The target was an SCP2 domain-containing protein from Actinomycetes.

Target sequence: MTATTPLTLDPVELRTALNDDPEFSLQARHWNSTVRIGADGRNWLVRIIDGIVTDVDTAATPFDAWDFQLSGTSEHWAQLLAPVPAAFFQDYYAAMLYHGFAIEGDMQQIMAYYPAIRRSLDVIRALANQEVSA

Starting minibinder sequence: SEKQERALANALRAAGRGLFHVFMGVLLAIEANGYVVEFEPTDEGVRLNQFRDGELLDVLDMDYVITTEMQGDDAKATVDIDLDLRPPTEEELN

The two are predicted to dock like this:
Amino acid sequence: MTATTPLTLDPVELRTALNDDPEFSLQARHWNSTVRIGADGRNWLVRIIDGIVTDVDTAATPFDAWDFQLSGTSEHWAQLLAPVPAAFFQDYYAAMLYHGFAIEGDMQQIMAYYPAIRRSLDVIRALANQEVSA
Amino acid sequence: SEKQERALANALRAAGRGLFHVFMGVLLAIEANGYVVEFEPTDEGVRLNQFRDGELLDVLDMDYVITTEMQGDDAKATVDIDLDLRPPTEEELN
């Protein structure tokens, strides 16, 4: 639709925003993971070592490992990242239950660090809704 | 075999989704009752530390075991979940 914009995450901005967010950093303490963010065939591998996002890789191959993924269509992401999300798009889990968003992979990682995962949506939403000056 | 490997992966994926649904149901119920939750991974699963007004009041140990069984070219995964709601220990309060 005319309001749908494909997910665009600058790797440097995403890494910086996550690492600068106090709540994400607190909840991600001791976390070692590689998280795939997927949107209609586009991938961002977010690599986390001891709670620090060290890399966001957009050139990953199918042979690059990841522990779990947060993936969906461009429409899923547009709804998740809306400044005031529609019903059941406030959180990744609600979107999974009601709209078919995918949360898949290493379930212990997902459960143990879900507060950080949930907070990452707030961070990404803030990035997506920043005003861009010409 | 590759068919058996694919069947096992599918069974594990389904088991993981079911486990995640149980986890989220528990988390959402705790939050609906006004608690704030902090999480810890454990060797057996996940620990949910439940706070109210900054005080640790309850701990929920969610332990799980996933077992798999091949049935010819098909696979089955079973999740056994143990939920142990308990008061914090003296160590946990400090």

Every structure and every verdict on binding here came from computed predictions, and none was measured.

## Round 1: P41F

The binder's P41, on its first strand, rested against target A112 and Y113, and this swap replaced it with phenylalanine. The affinity prediction for P41F was a decline from the running best, which was still the starting design. The variant could not be placed reliably on the target, so there were no new contacts to read. Possibly a site that suited proline's compact ring had no room for a projecting aromatic group.

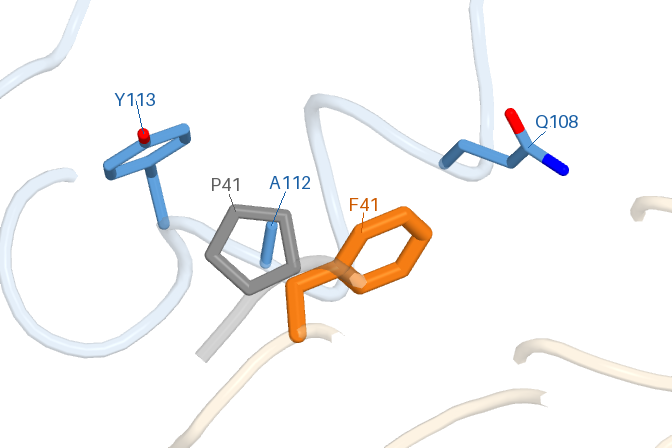
P41F beside target Q108, A112 and Y113, with the old side chain in gray, the new one in orange and target residues in blue. Here and below, any dashes link polar atoms that lie close in one sampled model; only those that persist from model to model count as bonds in the text.

## Round 2: L19F

On the binder's first helix, L19 lay against target M111. Relative to the running best, L19F made the predicted interaction weaker. Again, no dependable arrangement of the complex emerged. Leucine and phenylalanine are both hydrophobic, so the likelier difficulty was size or shape, with the broad, rigid ring fitting poorly where a smaller aliphatic chain had been.

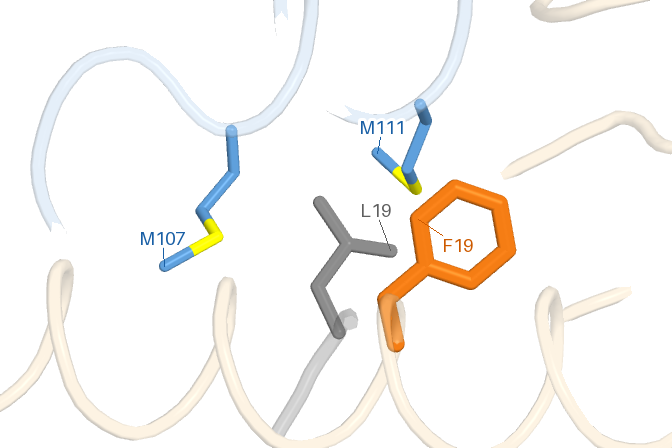
L19F with target M107 and M111.

## Round 3: Y35F

Y35F removed the hydroxyl from a binder loop residue that had no consistent contact with the target. Predicted affinity following the swap turned out unchanged, and tyrosine was retained. F35 also stayed clear of the target, which suggested that the hydroxyl had been contributing little to the interface.

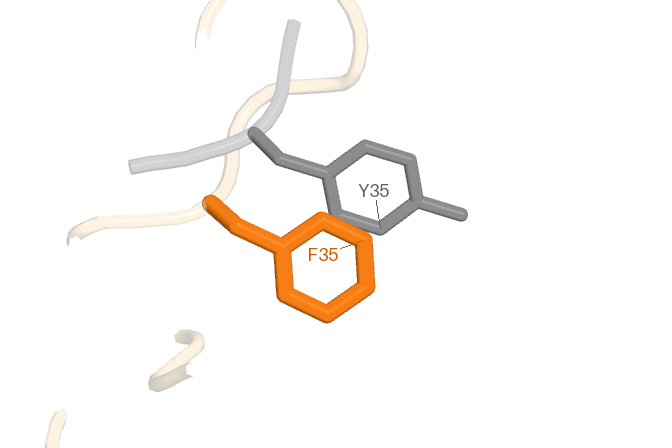
Y35F, with no target residue near enough to be drawn.

## Round 4: Q50I

Q50, on the binder's second strand, likewise had no regular partner on the target. The Q50I variant was expected to bind on par with the running best and was not kept. I50 stayed out of the interface, while binder F23 lost its contact with target Y114. Isoleucine generally suits a strand, but that preference apparently did little for binding at this distance from the target.

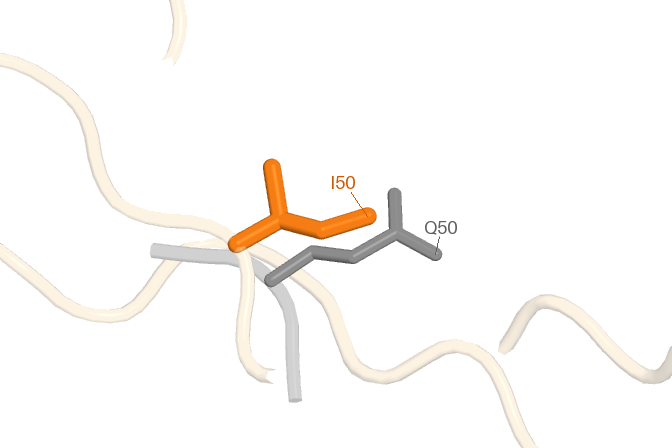
Q50I, which lay too far from the target for any of its residues to appear.

## Round 5: H21D

H21, on the binder's first helix, hydrogen-bonded to target Y93 and leaned against both Y93 and L97. Applied to the running best, H21D was predicted to be binding-neutral, so histidine stayed.

D21 preserved the hydrogen bond but gave up the packing. Elsewhere, binder R17 met target M96, while binder F23 and V46 lost touch with target Y114 and A112, respectively. Aspartate can accept a hydrogen bond from a tyrosine hydroxyl, and that ability may have mattered more here than histidine's ring.

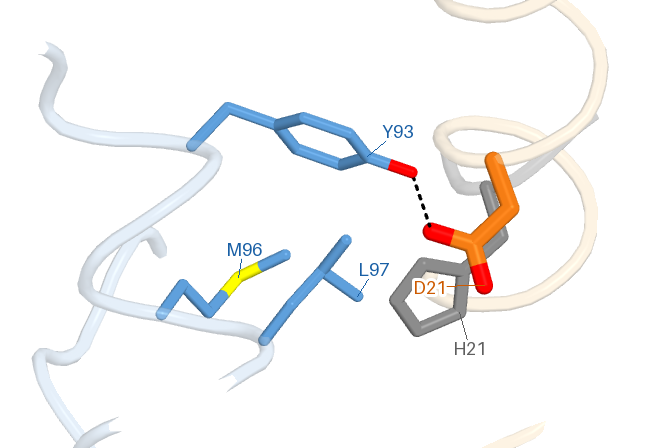
H21D among target Y93, M96 and L97.

## Round 6: G45P

G45 sat in a binder loop and made a backbone hydrogen bond to target Q108. With G45P, predicted binding went down.

P45 held no lasting contact with the target. Binder P41 and V46 both came away from target A112, P41 met target H30, and binder F23 parted from target Y114. Proline lacks a backbone NH and cannot adopt many of the angles open to glycine, so it probably reshaped the loop and shifted its neighbors.

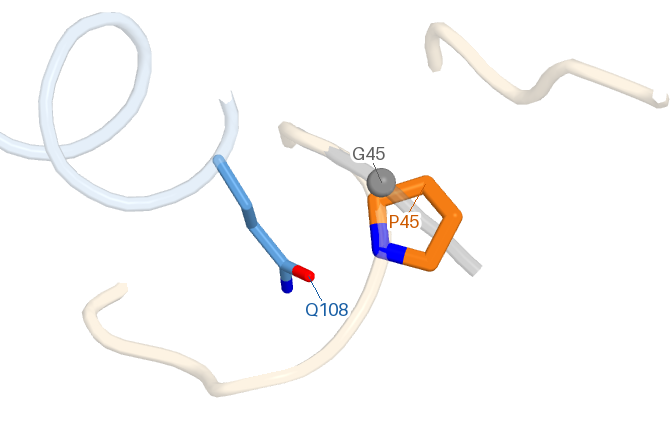
G45P next to target Q108.

## Round 7: L19I

L19I exchanged the binder leucine touching target M111 for its isomer. The affinity prediction showed no departure from the running best, and leucine was kept. I19 still lay against M111. Set beside L19F, this suggested that the position tolerated a change in branching more readily than added aromatic bulk.

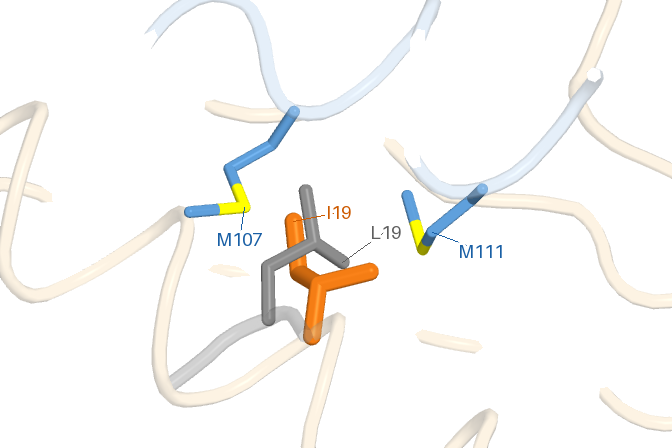
L19I alongside target M107 and M111.

## Round 8: G16Q

G16, on the binder's first helix, only grazed target M107. Relative to the running best, G16Q made the modelled interaction neither stronger nor weaker, and it was not carried forward. Q16 reached far enough to pack against M107, while binder F23 lost contact with target Y114. The two changes may have offset each other, or a polar side chain may simply have gained little from meeting methionine.

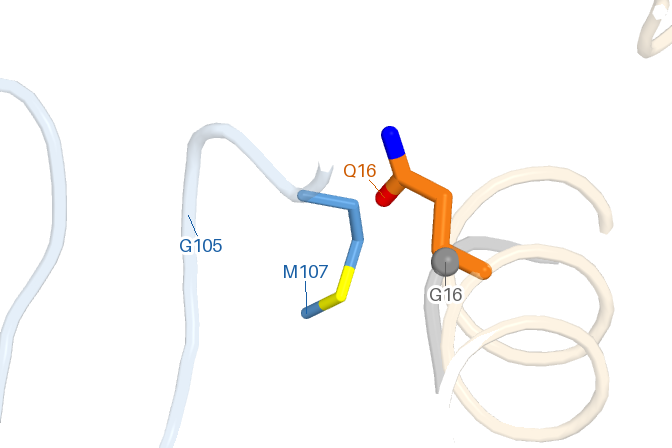
G16Q near target G105 and M107.

## Round 9: M62F

M62, on the binder's third strand, made only glancing contact with target M111. Predicted affinity following M62F turned out far higher, and this variant became the running best.

The contacts did not explain the gain. F62 had no consistent target partner, binder F23 left target Y114, and binder T42 lost its backbone hydrogen bond to target Q108. One possibility was that phenylalanine packed better within the binder and steadied the surface presented to the target.

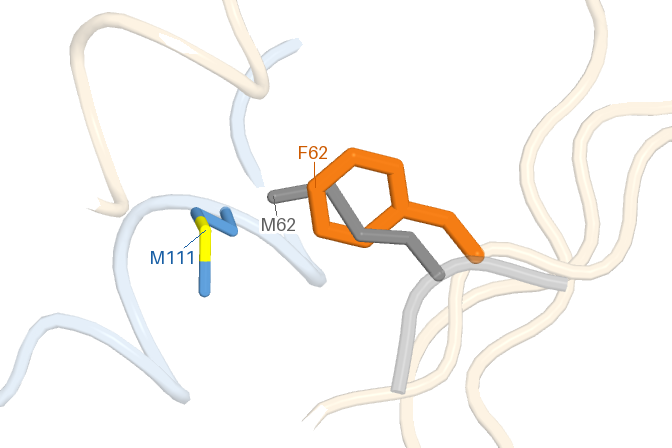
M62F with target M111.

## Round 10: F23Y

In the running best, now carrying F62, the binder's first-helix residue F23 pressed against target M111. The F23Y variant was expected to bind more weakly and was set aside.

Y23 kept the packing and added a hydrogen bond to the backbone of M111. Binder T42 and G45 gained backbone hydrogen bonds to target Q108, and binder H21 met target L97, although binder L28 left target Y93. The added contacts therefore did not account for the outcome. Burying a hydroxyl means stripping water from it, which may have cost more than the new bonds repaid.

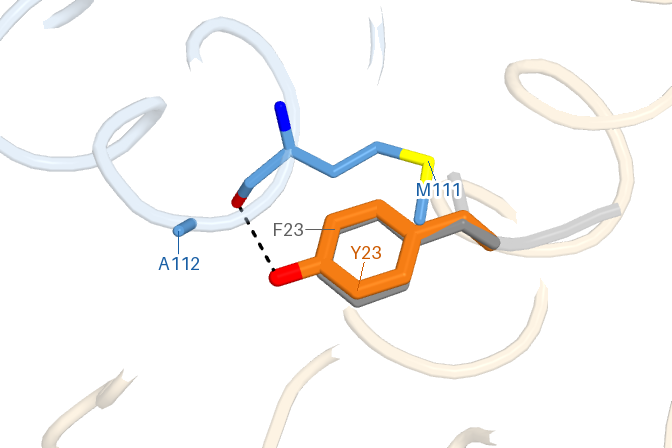
F23Y beside target M111 and A112.

## Round 11: L19F

Binder L19, still against target M111, was changed to phenylalanine again, this time with F62 present. Applied to the running best, L19F was predicted to disfavor binding strongly. F19 still touched M111, so a lost partner was not the explanation. Since the swap had fared poorly in both backgrounds, the ring was plausibly too bulky for this position.

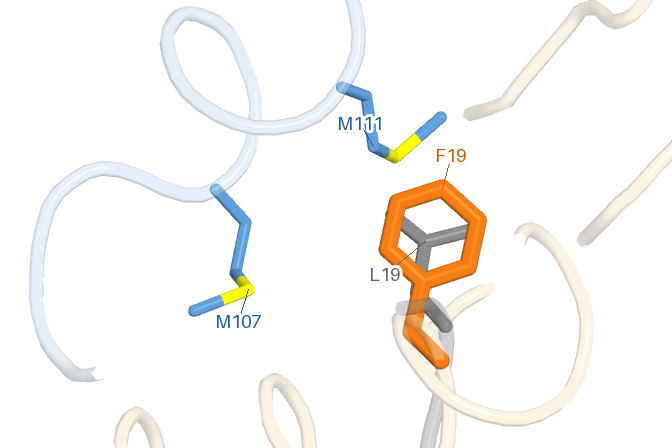
L19F in the design carrying F62, with target M107 and M111.

## Round 12: R17I

R17, on the binder's first helix, just brushed target M96 and M107. With R17I, predicted binding stayed put, and arginine remained. I17 had only a faint contact with M107. Trading a long, charged side chain for a short hydrophobic one to so little effect suggested a position on the fringe of the interface.

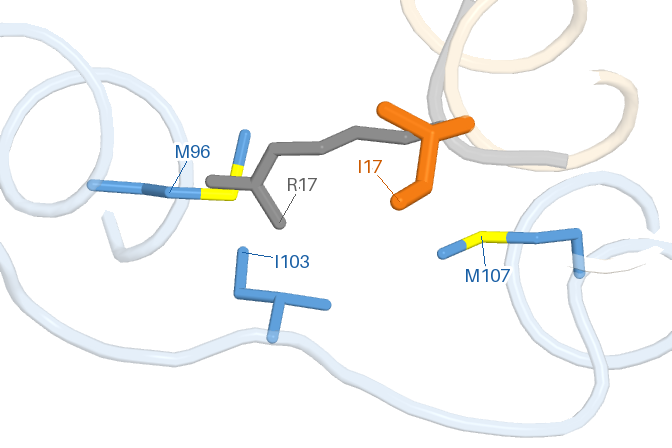
R17I near target M96, I103 and M107.

## Round 13: F39V

F39, on the binder's first strand, lay across target M111, A112 and P115. The affinity prediction for F39V was a large improvement over the running best, and the swap was carried forward with M62F.

V39 kept the contacts with A112 and P115 but no longer reached M111. Binder E38 gained a salt bridge to target R29, and binder T42 and G45 formed backbone hydrogen bonds to target Q108, while binder L28 drew away from target Y93. Valine is smaller than phenylalanine and well suited to strands, so it may have let this strand and the adjoining loop settle more snugly against the target.

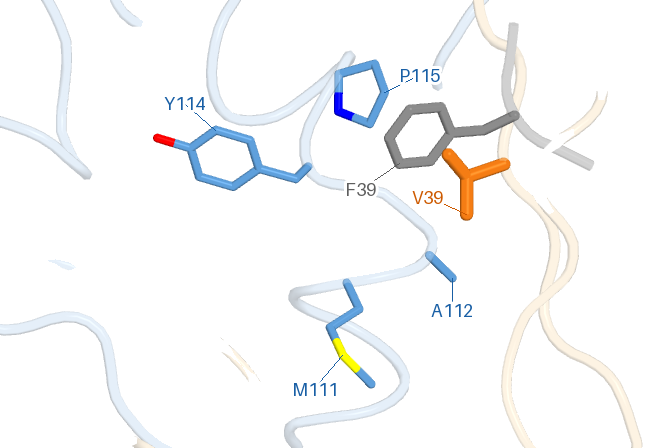
F39V among target M111, A112, Y114 and P115.

## Round 14: F23R

This swap put arginine in place of binder F23, whose ring rested on target M111. Relative to the running best, F23R made the predicted interaction far weaker. No trustworthy model of the complex resulted, leaving the contacts of R23 unknown. A charged group would probably have been costly to bury beside methionine, consistent with the milder penalty for tyrosine's hydroxyl.

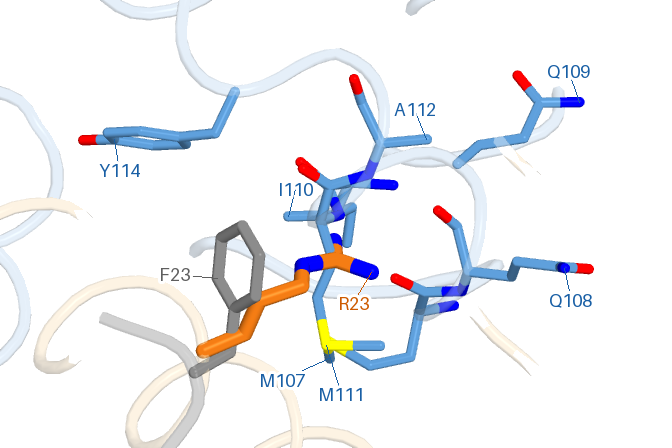
F23R laid onto the earlier design's pose, with target M107, Q108, Q109, I110, M111, A112 and Y114.

## Round 15: L28W

L28, on the binder's first helix, scarcely reached target R118. Predicted affinity following L28W turned out unchanged, so the running best kept leucine. W28 extended to target Y93 and packed against it. Both the gain and the earlier losses of this contact tracked poorly with the outcomes, suggesting that it carried little weight.

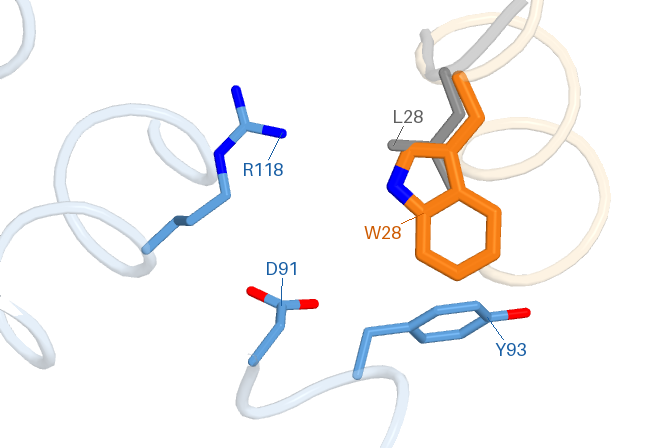
L28W with target D91, Y93 and R118.

## Round 16: F23S

Here binder F23, the ring against target M111, gave way to a small polar side chain. The F23S variant was expected to bind far more weakly than the running best.

S23 still touched M111, but binder T42 lost its backbone hydrogen bond to target Q108. Serine offered much less nonpolar surface and probably left the space underfilled. Together, tyrosine, arginine and serine pointed to a position that preferred a large, wholly nonpolar side chain.

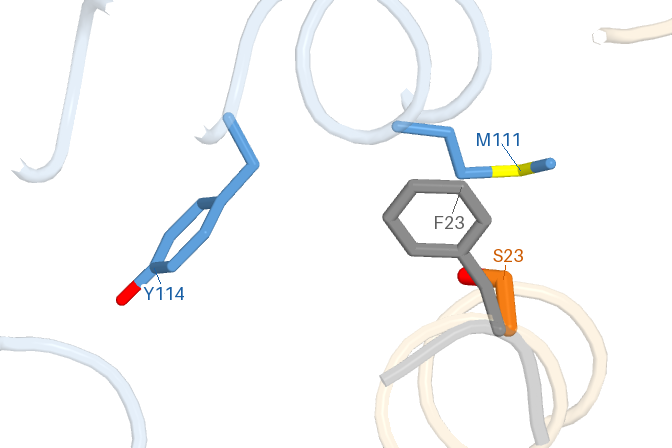
F23S next to target M111 and Y114.

## Round 17: F20V

F20, on the binder's first helix, nestled among target Y93, M96, I103, M107, I110 and Y114. Applied to the running best, F20V was predicted to disfavor binding, and phenylalanine stayed. V20 merely skimmed target M107, I110 and M111. Valine was hydrophobic too, but seemingly too short to fill the pocket that the ring had occupied.

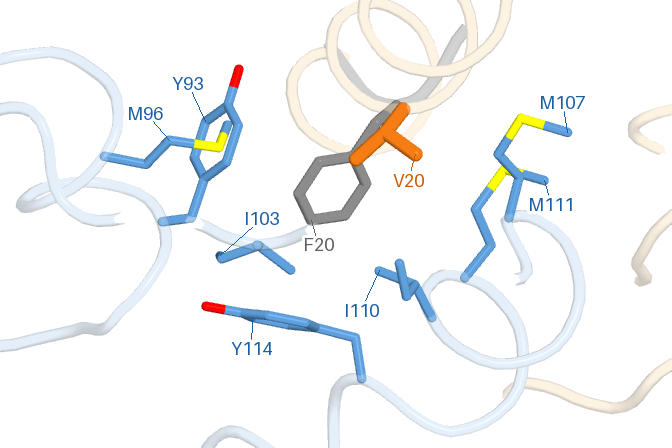
F20V amid target Y93, M96, I103, M107, I110, M111 and Y114.

## The overall best design

The top-ranked variant carried M62F and F39V and was predicted to bind far better than the starting design, with a confidently modelled interface.

Final sequence: SEKQERALANALRAAGRGLFHVFMGVLLAIEANGYVVEVEPTDEGVRLNQFRDGELLDVLDFDYVITTEMQGDDAKATVDIDLDLRPPTEEELN

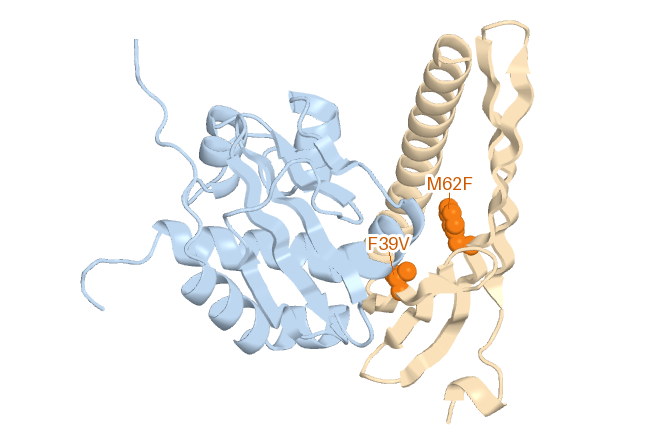
The whole final complex, with the target in pale blue, the binder in pale orange and the side chains changed by F39V and M62F as orange spheres.

## What the target wanted from a binder

The predictions favored a hydrophobic face on the binder's first helix. It offered a large ring at F20 for the pocket that included target Y93, M107 and Y114, a leucine-sized aliphatic chain at position 19, and a nonpolar ring at F23 against target M111. Binder M24, V46 and Y64 added packing, although they were never varied.

On the binder's first strand, the predictions preferred compact side chains, with V39 and P41 covering target A112, Y113 and P115. Phenylalanine was favored at binder position 62, perhaps for internal support. Polar contacts completed the modelled interface: binder H21 hydrogen-bonded to target Y93, a role aspartate also filled, and binder T42 and G45 made backbone bonds to target Q108. Binder E31 and E38 formed salt bridges with target R118 and R29, whose worth was not tested separately.

The predictions argued against phenylalanine at binder positions 19, 39 and 41, polar or charged groups at 23, a short side chain at 20, and proline at 45.